Designing an antibody Fv against a FixH family protein

The target is a FixH family protein from Streptomycetaceae, and the sequence used here may be a single domain of it. Its binding site spans several strands and their neighbouring loops, a surface with many acidic and small polar side chains, an arginine and a few hydrophobic residues.

Target sequence: MQLKLPYDTGGKEPGAKGTATLTVNPATTGGNQLTLVVAAADGKPVDVPETQLSFTLPDRDLGPLPVKLTKSGTGAWSGTAQLPLAGDWVAAVVVRSSDIDQDTETKQLTIG

Starting antibody Fv: VH: EVQLQQSGPELVKPGASVKISCKASGYTLTGNAFNWMKQSPEKSLEWIGEILLNSGLTTDNQKFKAKATLTVDKSSSTAYMQLKSLTSEDSAVYYCARKLLLYWGQGTSVTVSS VL: DIVLTQSPASLAVSLGQRATISCRASESLSSGTFEDLQWYQQKPGQPPKVLIYASDKLFSGVPARFSGSGSGTDFSLNIHPVEEDDIAMYFCQQSKRYPTTFGGGTKLEIK

Predicted complex (target, then binder):
Amino acid sequence: MQLKLPYDTGGKEPGAKGTATLTVNPATTGGNQLTLVVAAADGKPVDVPETQLSFTLPDRDLGPLPVKLTKSGTGAWSGTAQLPLAGDWVAAVVVRSSDIDQDTETKQLTIG
Amino acid sequence: EVQLQQSGPELVKPGASVKISCKASGYTLTGNAFNWMKQSPEKSLEWIGEILLNSGLTTDNQKFKAKATLTVDKSSSTAYMQLKSLTSEDSAVYYCARKLLLYWGQGTSVTVSS
Amino acid sequence: DIVLTQSPASLAVSLGQRATISCRASESLSSGTFEDLQWYQQKPGQPPKVLIYASDKLFSGVPARFSGSGSGTDFSLNIHPVEEDDIAMYFCQQSKRYPTTFGGGTKLEIK
Repeated sequence: MQLKLPYDTGGKEPGAKGTATLTVNPATTGGNQLTLVVAAADGKPVDVPETQLSFTLPDRDLGPLPVKLTKSGTGAWSGTAQLPLAGDWVAAVVVRSSDIDQDTETKQLTIG
Repeated sequence: EVQLQQSGPELVKPGASVKISCKASGYTLTGNAFNWMKQSPEKSLEWIGEILLNSGLTTDNQKFKAKATLTVDKSSSTAYMQLKSLTSEDSAVYYCARKLLLYWGQGTSVTVSS
Repeated sequence: DIVLTQSPASLAVSLGQRATISCRASESLSSGTFEDLQWYQQKPGQPPKVLIYASDKLFSGVPARFSGSGSGTDFSLNIHPVEEDDIAMYFCQQSKRYPTTFGGGTKLEIK
């Protein structure tokens, strides 16, 4: 499952505006492999200073469950998450483009 | 330029509720988080919680979870905080802020008197 | 919760001299490339105004006589030379972990 999250931190540096792409595999209950790629407005991967990821299941008042992200390449981070319940989860992605500029964007994903 | 305009002062009785608004305006609406702070008469600052304008997702300081309810109206770029079951301990100035607490509203004074 | 301890609680400084305000965190505030500590000035009846972010970065429009330093758990705000306009409360604030927390404040007076 792939989620695209446009973002804009309001900064002026490269990578302040672009798209974060979250891949969730297999997108089922239990263990999931996660890849987060941040691309600038020109479509090129960009090394932003920090990214964060969490999952919340609002219907069950569960979370936010933070994900430990490890840098895996240019503009790329990876991690794992245990998603213990099926339902309509919300992924929250933070992109920090400078020491003062960041944006938090969300997307729903259904876990079966 | 982002400006945060808060609703006016409130004088209320113990046990009542109050709802404070914070309207964001300006050309660029970047970042979607609104933060709320309490500043008591002894002038210490406490963070109440954060709400995302686009989704309504909240992150609450547990100390305030039973006291404060955060909501948003995306169409008007307005965040709200409702304080319930007011006591004299809730008399304070309440602030909203955006962008890592770099842009603050003017504050809303709440006075709870018997 | 990360506890921020400011010292002194108040200080009086002659015009033109140096004021130094300390903030100590109960845990490291380092986030890889950033120190997640801010300094604010607050005058009576006004909201806080940011002076310094990321420990030592001067916010746009803030006079250069304000400076910040420190890393990890120990941070300082320096004001030199002190001017009459600097009479205010000063707060440190950490942004490393939820809940974000503030120092207890330091009152600066001119003697």

All structures and outcomes here come from computation, and none has been measured in the laboratory. Heavy-chain residues carry the prefix H:, light-chain residues carry L:, and target residues have no prefix. Numbering runs sequentially along each chain and follows no antibody scheme. Each candidate makes one substitution in the parent sequence, meaning the best design so far, and is compared with it.

In the starting model, the heavy chain lies against the strand carrying T104 and T106 and also reaches T56 and the region around D8. CDR-H3 and the light chain meet the stretch from R96 to Q102, with salt bridges from H:K99 to D101 and from L:D36 to R96.

The first candidate is L:D36E, which lengthens the CDR-L1 aspartate that pairs with R96. It comes out far behind in the prediction, and the starting design remains the parent sequence. The variant cannot be placed reliably on the target, so its contacts are unknown. Since the charge is unchanged, a plausible reading is that the extra methylene puts the carboxylate out of position or crowds its neighbours.

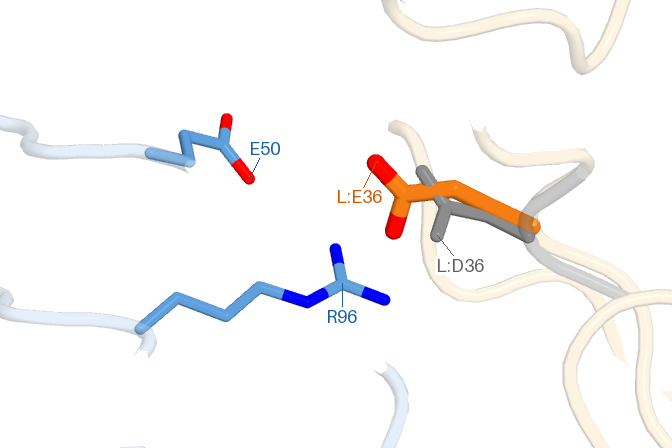
L:D36E laid onto the earlier design's pose near E50 and R96, with the old side chain in gray, the new one in orange and target residues in blue. The close-ups each come from a single predicted structure, whose polar contacts are dashed; the text goes by what most predictions agree on, which may be fewer bonds.

In CDR-H2, H:L57F replaces a leucine that rests against T56. This candidate is far superior by the score and becomes the parent sequence. The phenylalanine keeps T56 and also reaches V90 and T106. Valine and the methyl groups of the threonines offer a nonpolar patch, which a broad ring probably covers better than leucine can. Elsewhere, H:N32 gains a hydrogen bond to E105, H:K99 and L:F59 settle against I100, and H:T30 loses touch with D8.

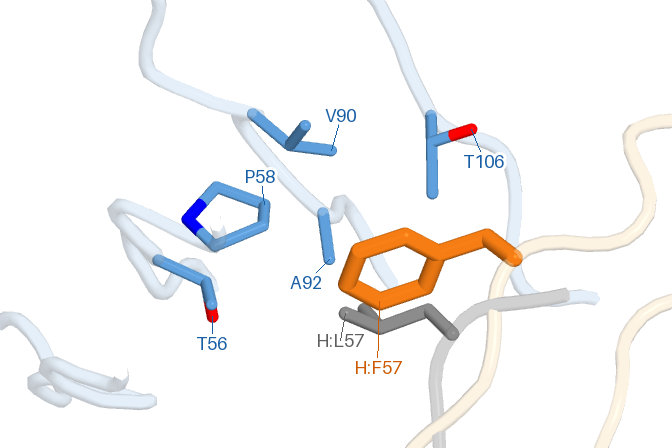
H:L57F with target residues T56, P58, V90, A92 and T106.

H:L102I moves the branch point of a CDR-H3 side chain that contacts I100. The prediction puts it about level with the parent sequence, so leucine stays. Isoleucine still contacts I100, suggesting that either shape supplies the hydrophobic surface needed. Small shifts elsewhere, including a new hydrogen bond from L:Y53 to D99 and the loss of L:F34's contact with that residue, bring no net advantage.

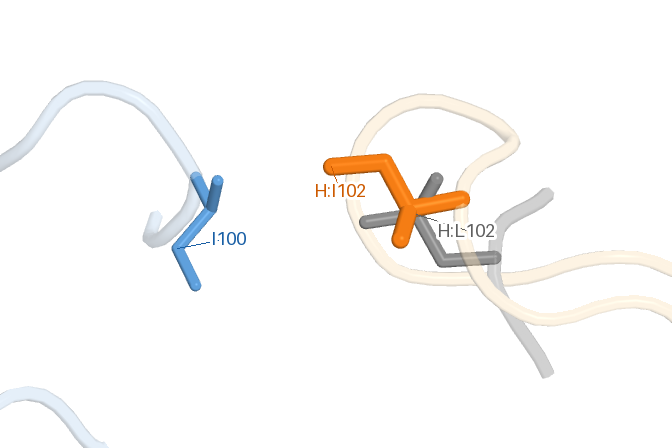
H:L102I beside target residue I100.

The CDR-H1 asparagine changed in H:N32T makes hydrogen bonds to D103, E105 and the backbone of T104. By the score, this candidate is far inferior, and it is dropped. Threonine only grazes D103 and makes none of those bonds, while H:T30 loses its contacts with T9 and G10. The shorter, branched side chain probably cannot reach the strand as the amide does.

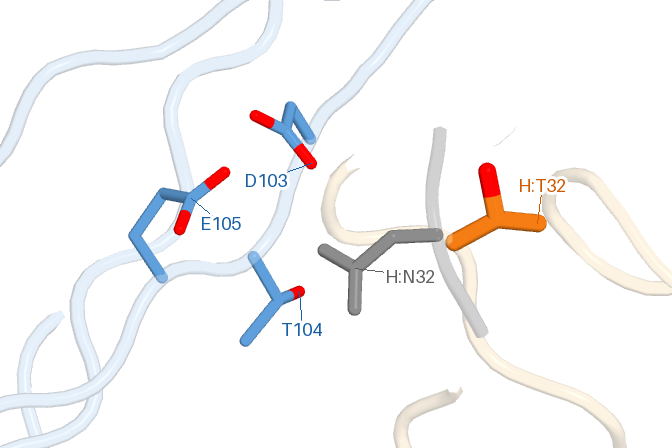
H:N32T with target residues D103, T104 and E105.

H:L52D puts a carboxylate in place of the CDR-H2 leucine lying against T104. It comes out far behind the parent sequence in the prediction and is not kept. No dependable binding arrangement emerges, so any explanation rests on general chemistry. The substitution removes nonpolar surface and would bring a negative charge close to a strand that already carries D103 and E105.

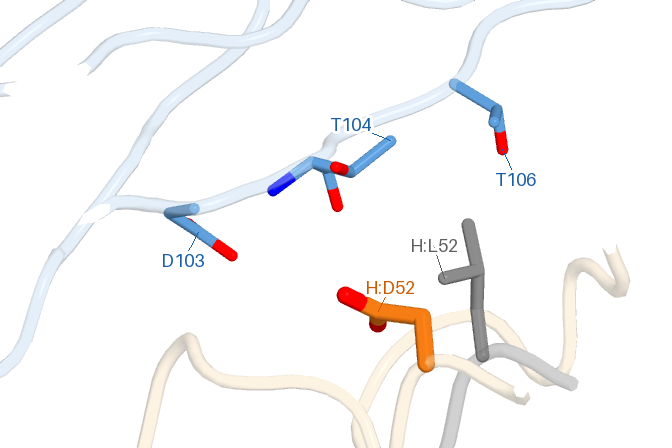
H:L52D with target residues D103, T104 and T106.

With L:F59Y, a hydroxyl is added to the CDR-L2 ring that touches I100. The score is essentially unchanged, and phenylalanine is retained. Tyrosine has no consistent contact with the target. H:K99 also leaves I100 and gains a hydrogen bond to the backbone of T9, while H:N32 loses its bond to E105. The even result suggests that this ring's contact with I100 is a minor part of the interface.

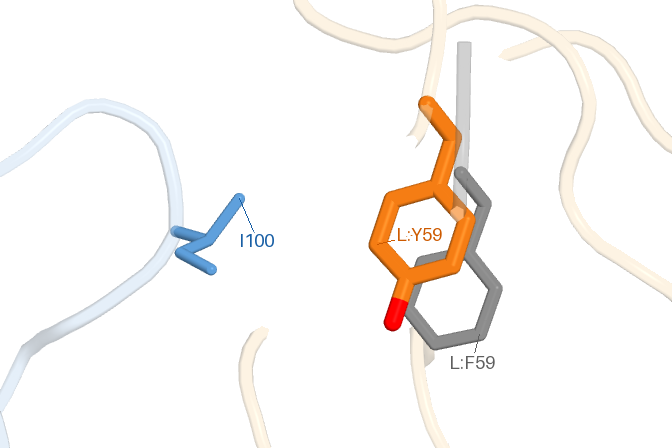
L:F59Y near target residue I100.

H:N54R replaces a CDR-H2 asparagine that hydrogen-bonds to E105. The candidate comes out ahead in the prediction, so the parent sequence now carries H:R54 along with H:F57. Arginine forms salt bridges with both D103 and E105. Alternate residues of a strand point the same way, and a long, positively charged side chain is well suited to spanning two such acids. This apparently outweighs the loss of H:N32's bonds to the same pair and of H:K99's contact with I100.

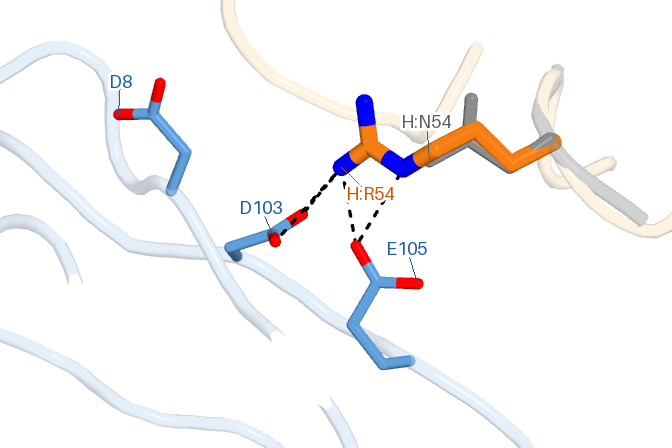
H:N54R with target residues D8, D103 and E105.

L:F34V shrinks a CDR-L1 phenylalanine that contacts P49, E50, R96 and D99. It proves inferior by the score and is set aside. Valine retains only R96, and the neighbouring L:T33 loses a hydrogen bond to the backbone of P49. The ring seems to be useful for its breadth, which lets it touch two target loops at once.

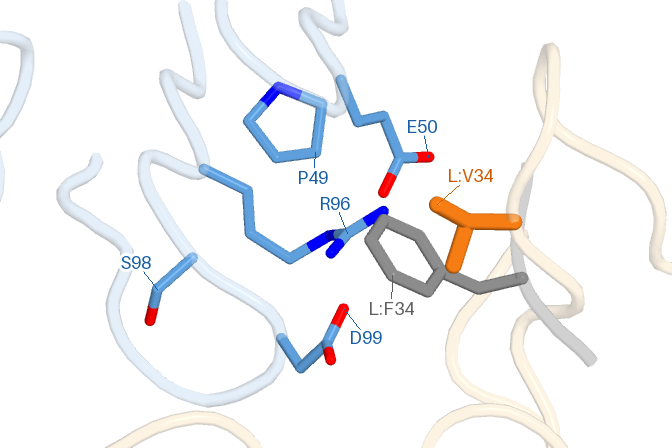
L:F34V with target residues P49, E50, R96, S98 and D99.

H:T59S removes a methyl group from a CDR-H2 threonine that leans on P64. It comes out neither ahead nor behind in the prediction, leaving the parent sequence as it is. Serine makes no lasting contact with the target, so the touch on P64 probably contributes little.

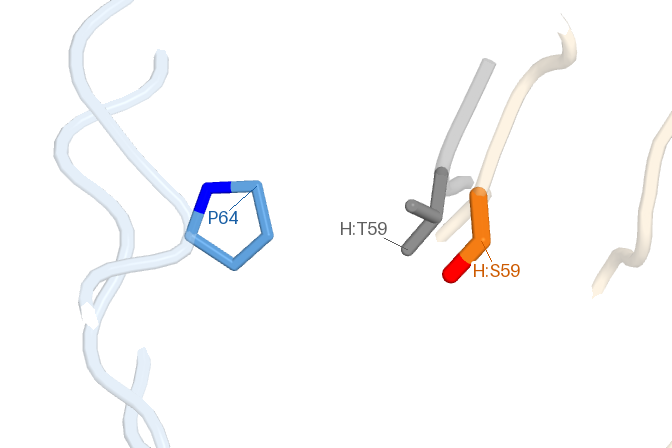
H:T59S near target residue P64.

H:N32R returns to the CDR-H1 asparagine, which in the current parent sequence bonds only to the backbone of T104. The result is inferior by the score, and asparagine stays. Arginine finds no stable partner despite the acids nearby. H:R54 also loses its salt bridge to D103, and L:T33 its bond to the P49 backbone. Taken with the threonine result, this suggests that the position depends on the size and hydrogen-bonding geometry of asparagine, for which a positive charge is no substitute.

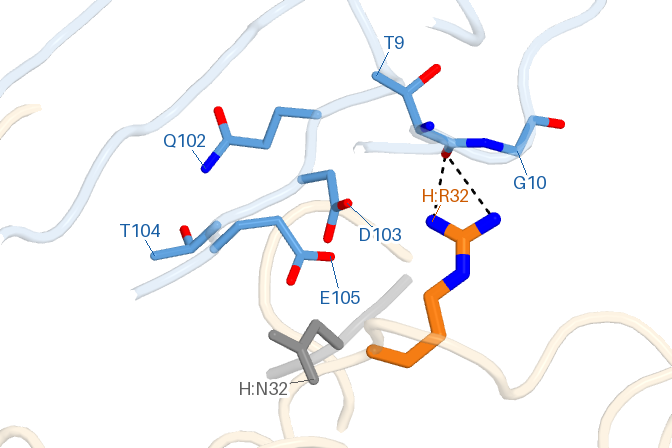
H:N32R with target residues T9, G10 and Q102 through E105.

In CDR-L3, L:T100Y changes a threonine that has no regular contact with the target. This candidate comes out ahead in the prediction, and L:Y100 joins H:F57 and H:R54 in the parent sequence. The tyrosine has no regular target contact either. H:K99 regains its contact with I100, while L:T33 loses its bond to the P49 backbone. These contacts do not explain the gain, although an indirect effect on loop packing or on the pairing of the two chains is possible.

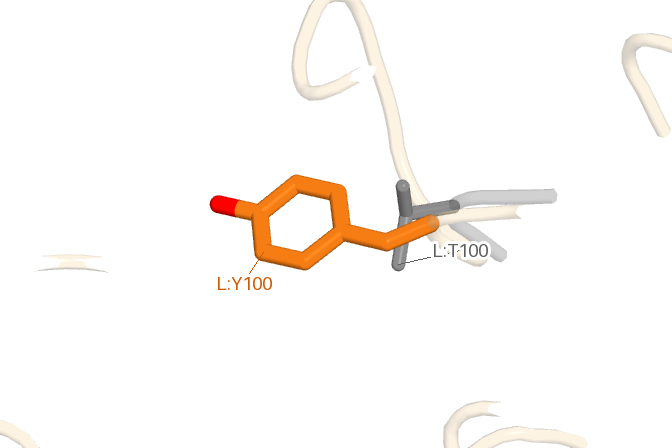
L:T100Y, with no target residue close enough to be drawn.

L:S31N exchanges a CDR-L1 serine, hydrogen-bonded to E50, for a larger polar residue. The score ranks it inferior to the parent sequence, and it is not adopted. Asparagine still bonds to E50 and also presses against it, while H:K99 loses I100. Keeping the hydrogen bond is evidently not enough, perhaps because the bulkier amide fits less comfortably.

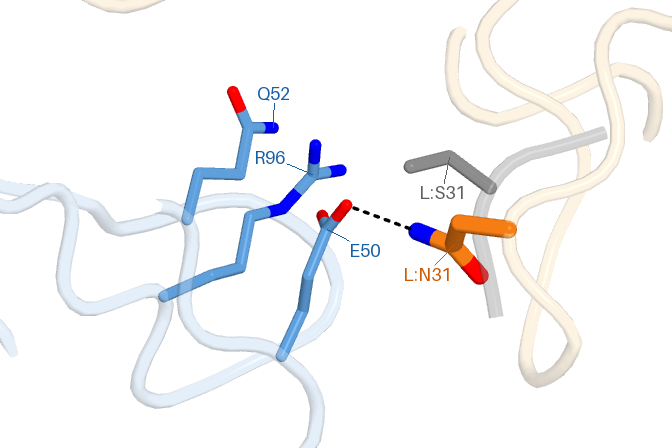
L:S31N with target residues E50, Q52 and R96.

L:S31A instead strips the hydroxyl from that serine, the group available to bond with E50. In the prediction it comes out far behind, so serine stays. Alanine touches E50 without a hydrogen bond, and new contacts from H:T59 and L:Y98 to P64 and from H:K65 to D61 do not compensate. Together, the two substitutions suggest that this position needs a hydrogen-bond donor that is also small.

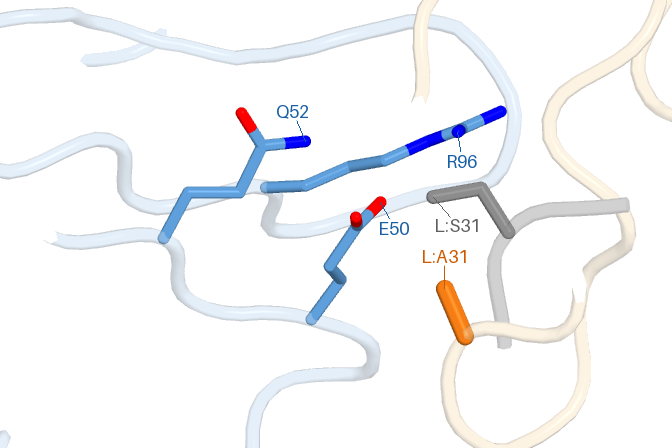
L:S31A with target residues E50, Q52 and R96.

H:A33P places proline in CDR-H1 at an alanine with no persistent target contact. The candidate is far inferior by the score and is discarded. Proline makes no persistent contact itself, but its neighbours shift. H:N32 loses its bond to the T104 backbone, which now pairs with the backbone of H:G31. H:L29 comes against G10, and H:R54 loses D103. Proline restricts the main chain and lacks an amide hydrogen, so it probably reshapes the loop that presents H:N32.

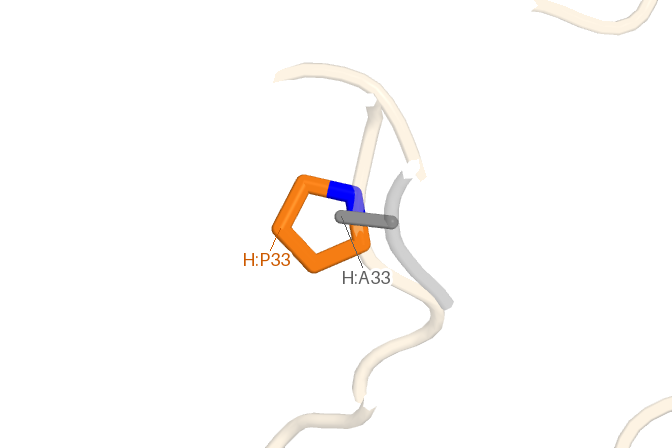
H:A33P, with no target residue near enough to be shown.

H:L100D introduces an acid in CDR-H3, where leucine lies against Q102. It comes out behind in the prediction, and the parent sequence keeps leucine. Aspartate maintains the contact and adds a hydrogen bond to Q102. That bond may be too little to pay for partly burying a charge near a loop that already carries D99 and D101.

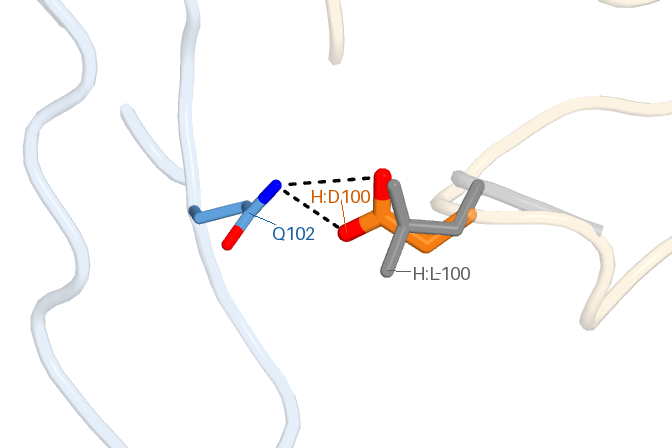
H:L100D beside target residue Q102.

The best design overall carries H:L57F, H:N54R and L:T100Y. It comes out far ahead of the starting design in the prediction, and its interface is modelled with confidence.

Final antibody Fv: VH: EVQLQQSGPELVKPGASVKISCKASGYTLTGNAFNWMKQSPEKSLEWIGEILLRSGFTTDNQKFKAKATLTVDKSSSTAYMQLKSLTSEDSAVYYCARKLLLYWGQGTSVTVSS VL: DIVLTQSPASLAVSLGQRATISCRASESLSSGTFEDLQWYQQKPGQPPKVLIYASDKLFSGVPARFSGSGSGTDFSLNIHPVEEDDIAMYFCQQSKRYPYTFGGGTKLEIK

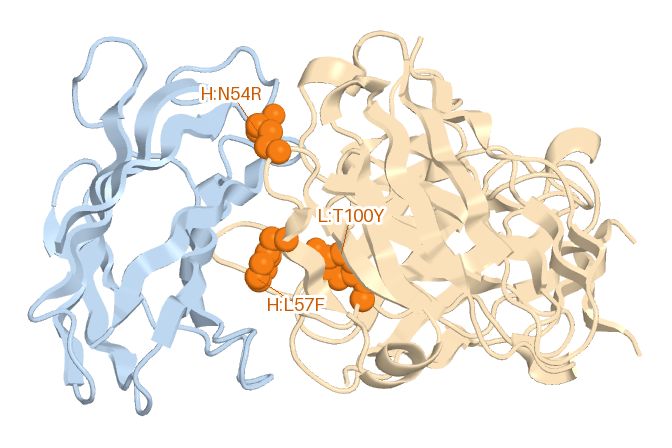
The whole final complex, with the target in pale blue, the binder in pale orange and the side chains that differ from the start as orange spheres.

On the heavy chain, the predictions favor an aromatic ring at H:57 over T56, V90 and T106, an arginine at H:54 spanning D103 and E105, and an asparagine at H:32 bonded to the T104 backbone. Leucine is preferred to aspartate at both H:52, against T104, and H:100, against Q102. Either leucine or isoleucine serves at H:102, beside I100. The salt bridge from H:K99 to D101 appears in both the starting and final models, although that lysine is never varied.

On the light chain, they favor a small hydroxyl at L:31 for E50, a broad ring at L:34 across P49, R96 and D99, and the short acid aspartate at L:36 for R96. Tyrosine is preferred to threonine at L:100 for reasons that remain unclear, while H:59 and L:59 tolerate the conservative substitutions tried. The predictions argue against replacing contacting leucines with acids on this already acidic surface, putting proline at H:33, and changing the length of the polar side chains at H:32, L:31 and L:36, even when their charge or ability to hydrogen-bond is preserved.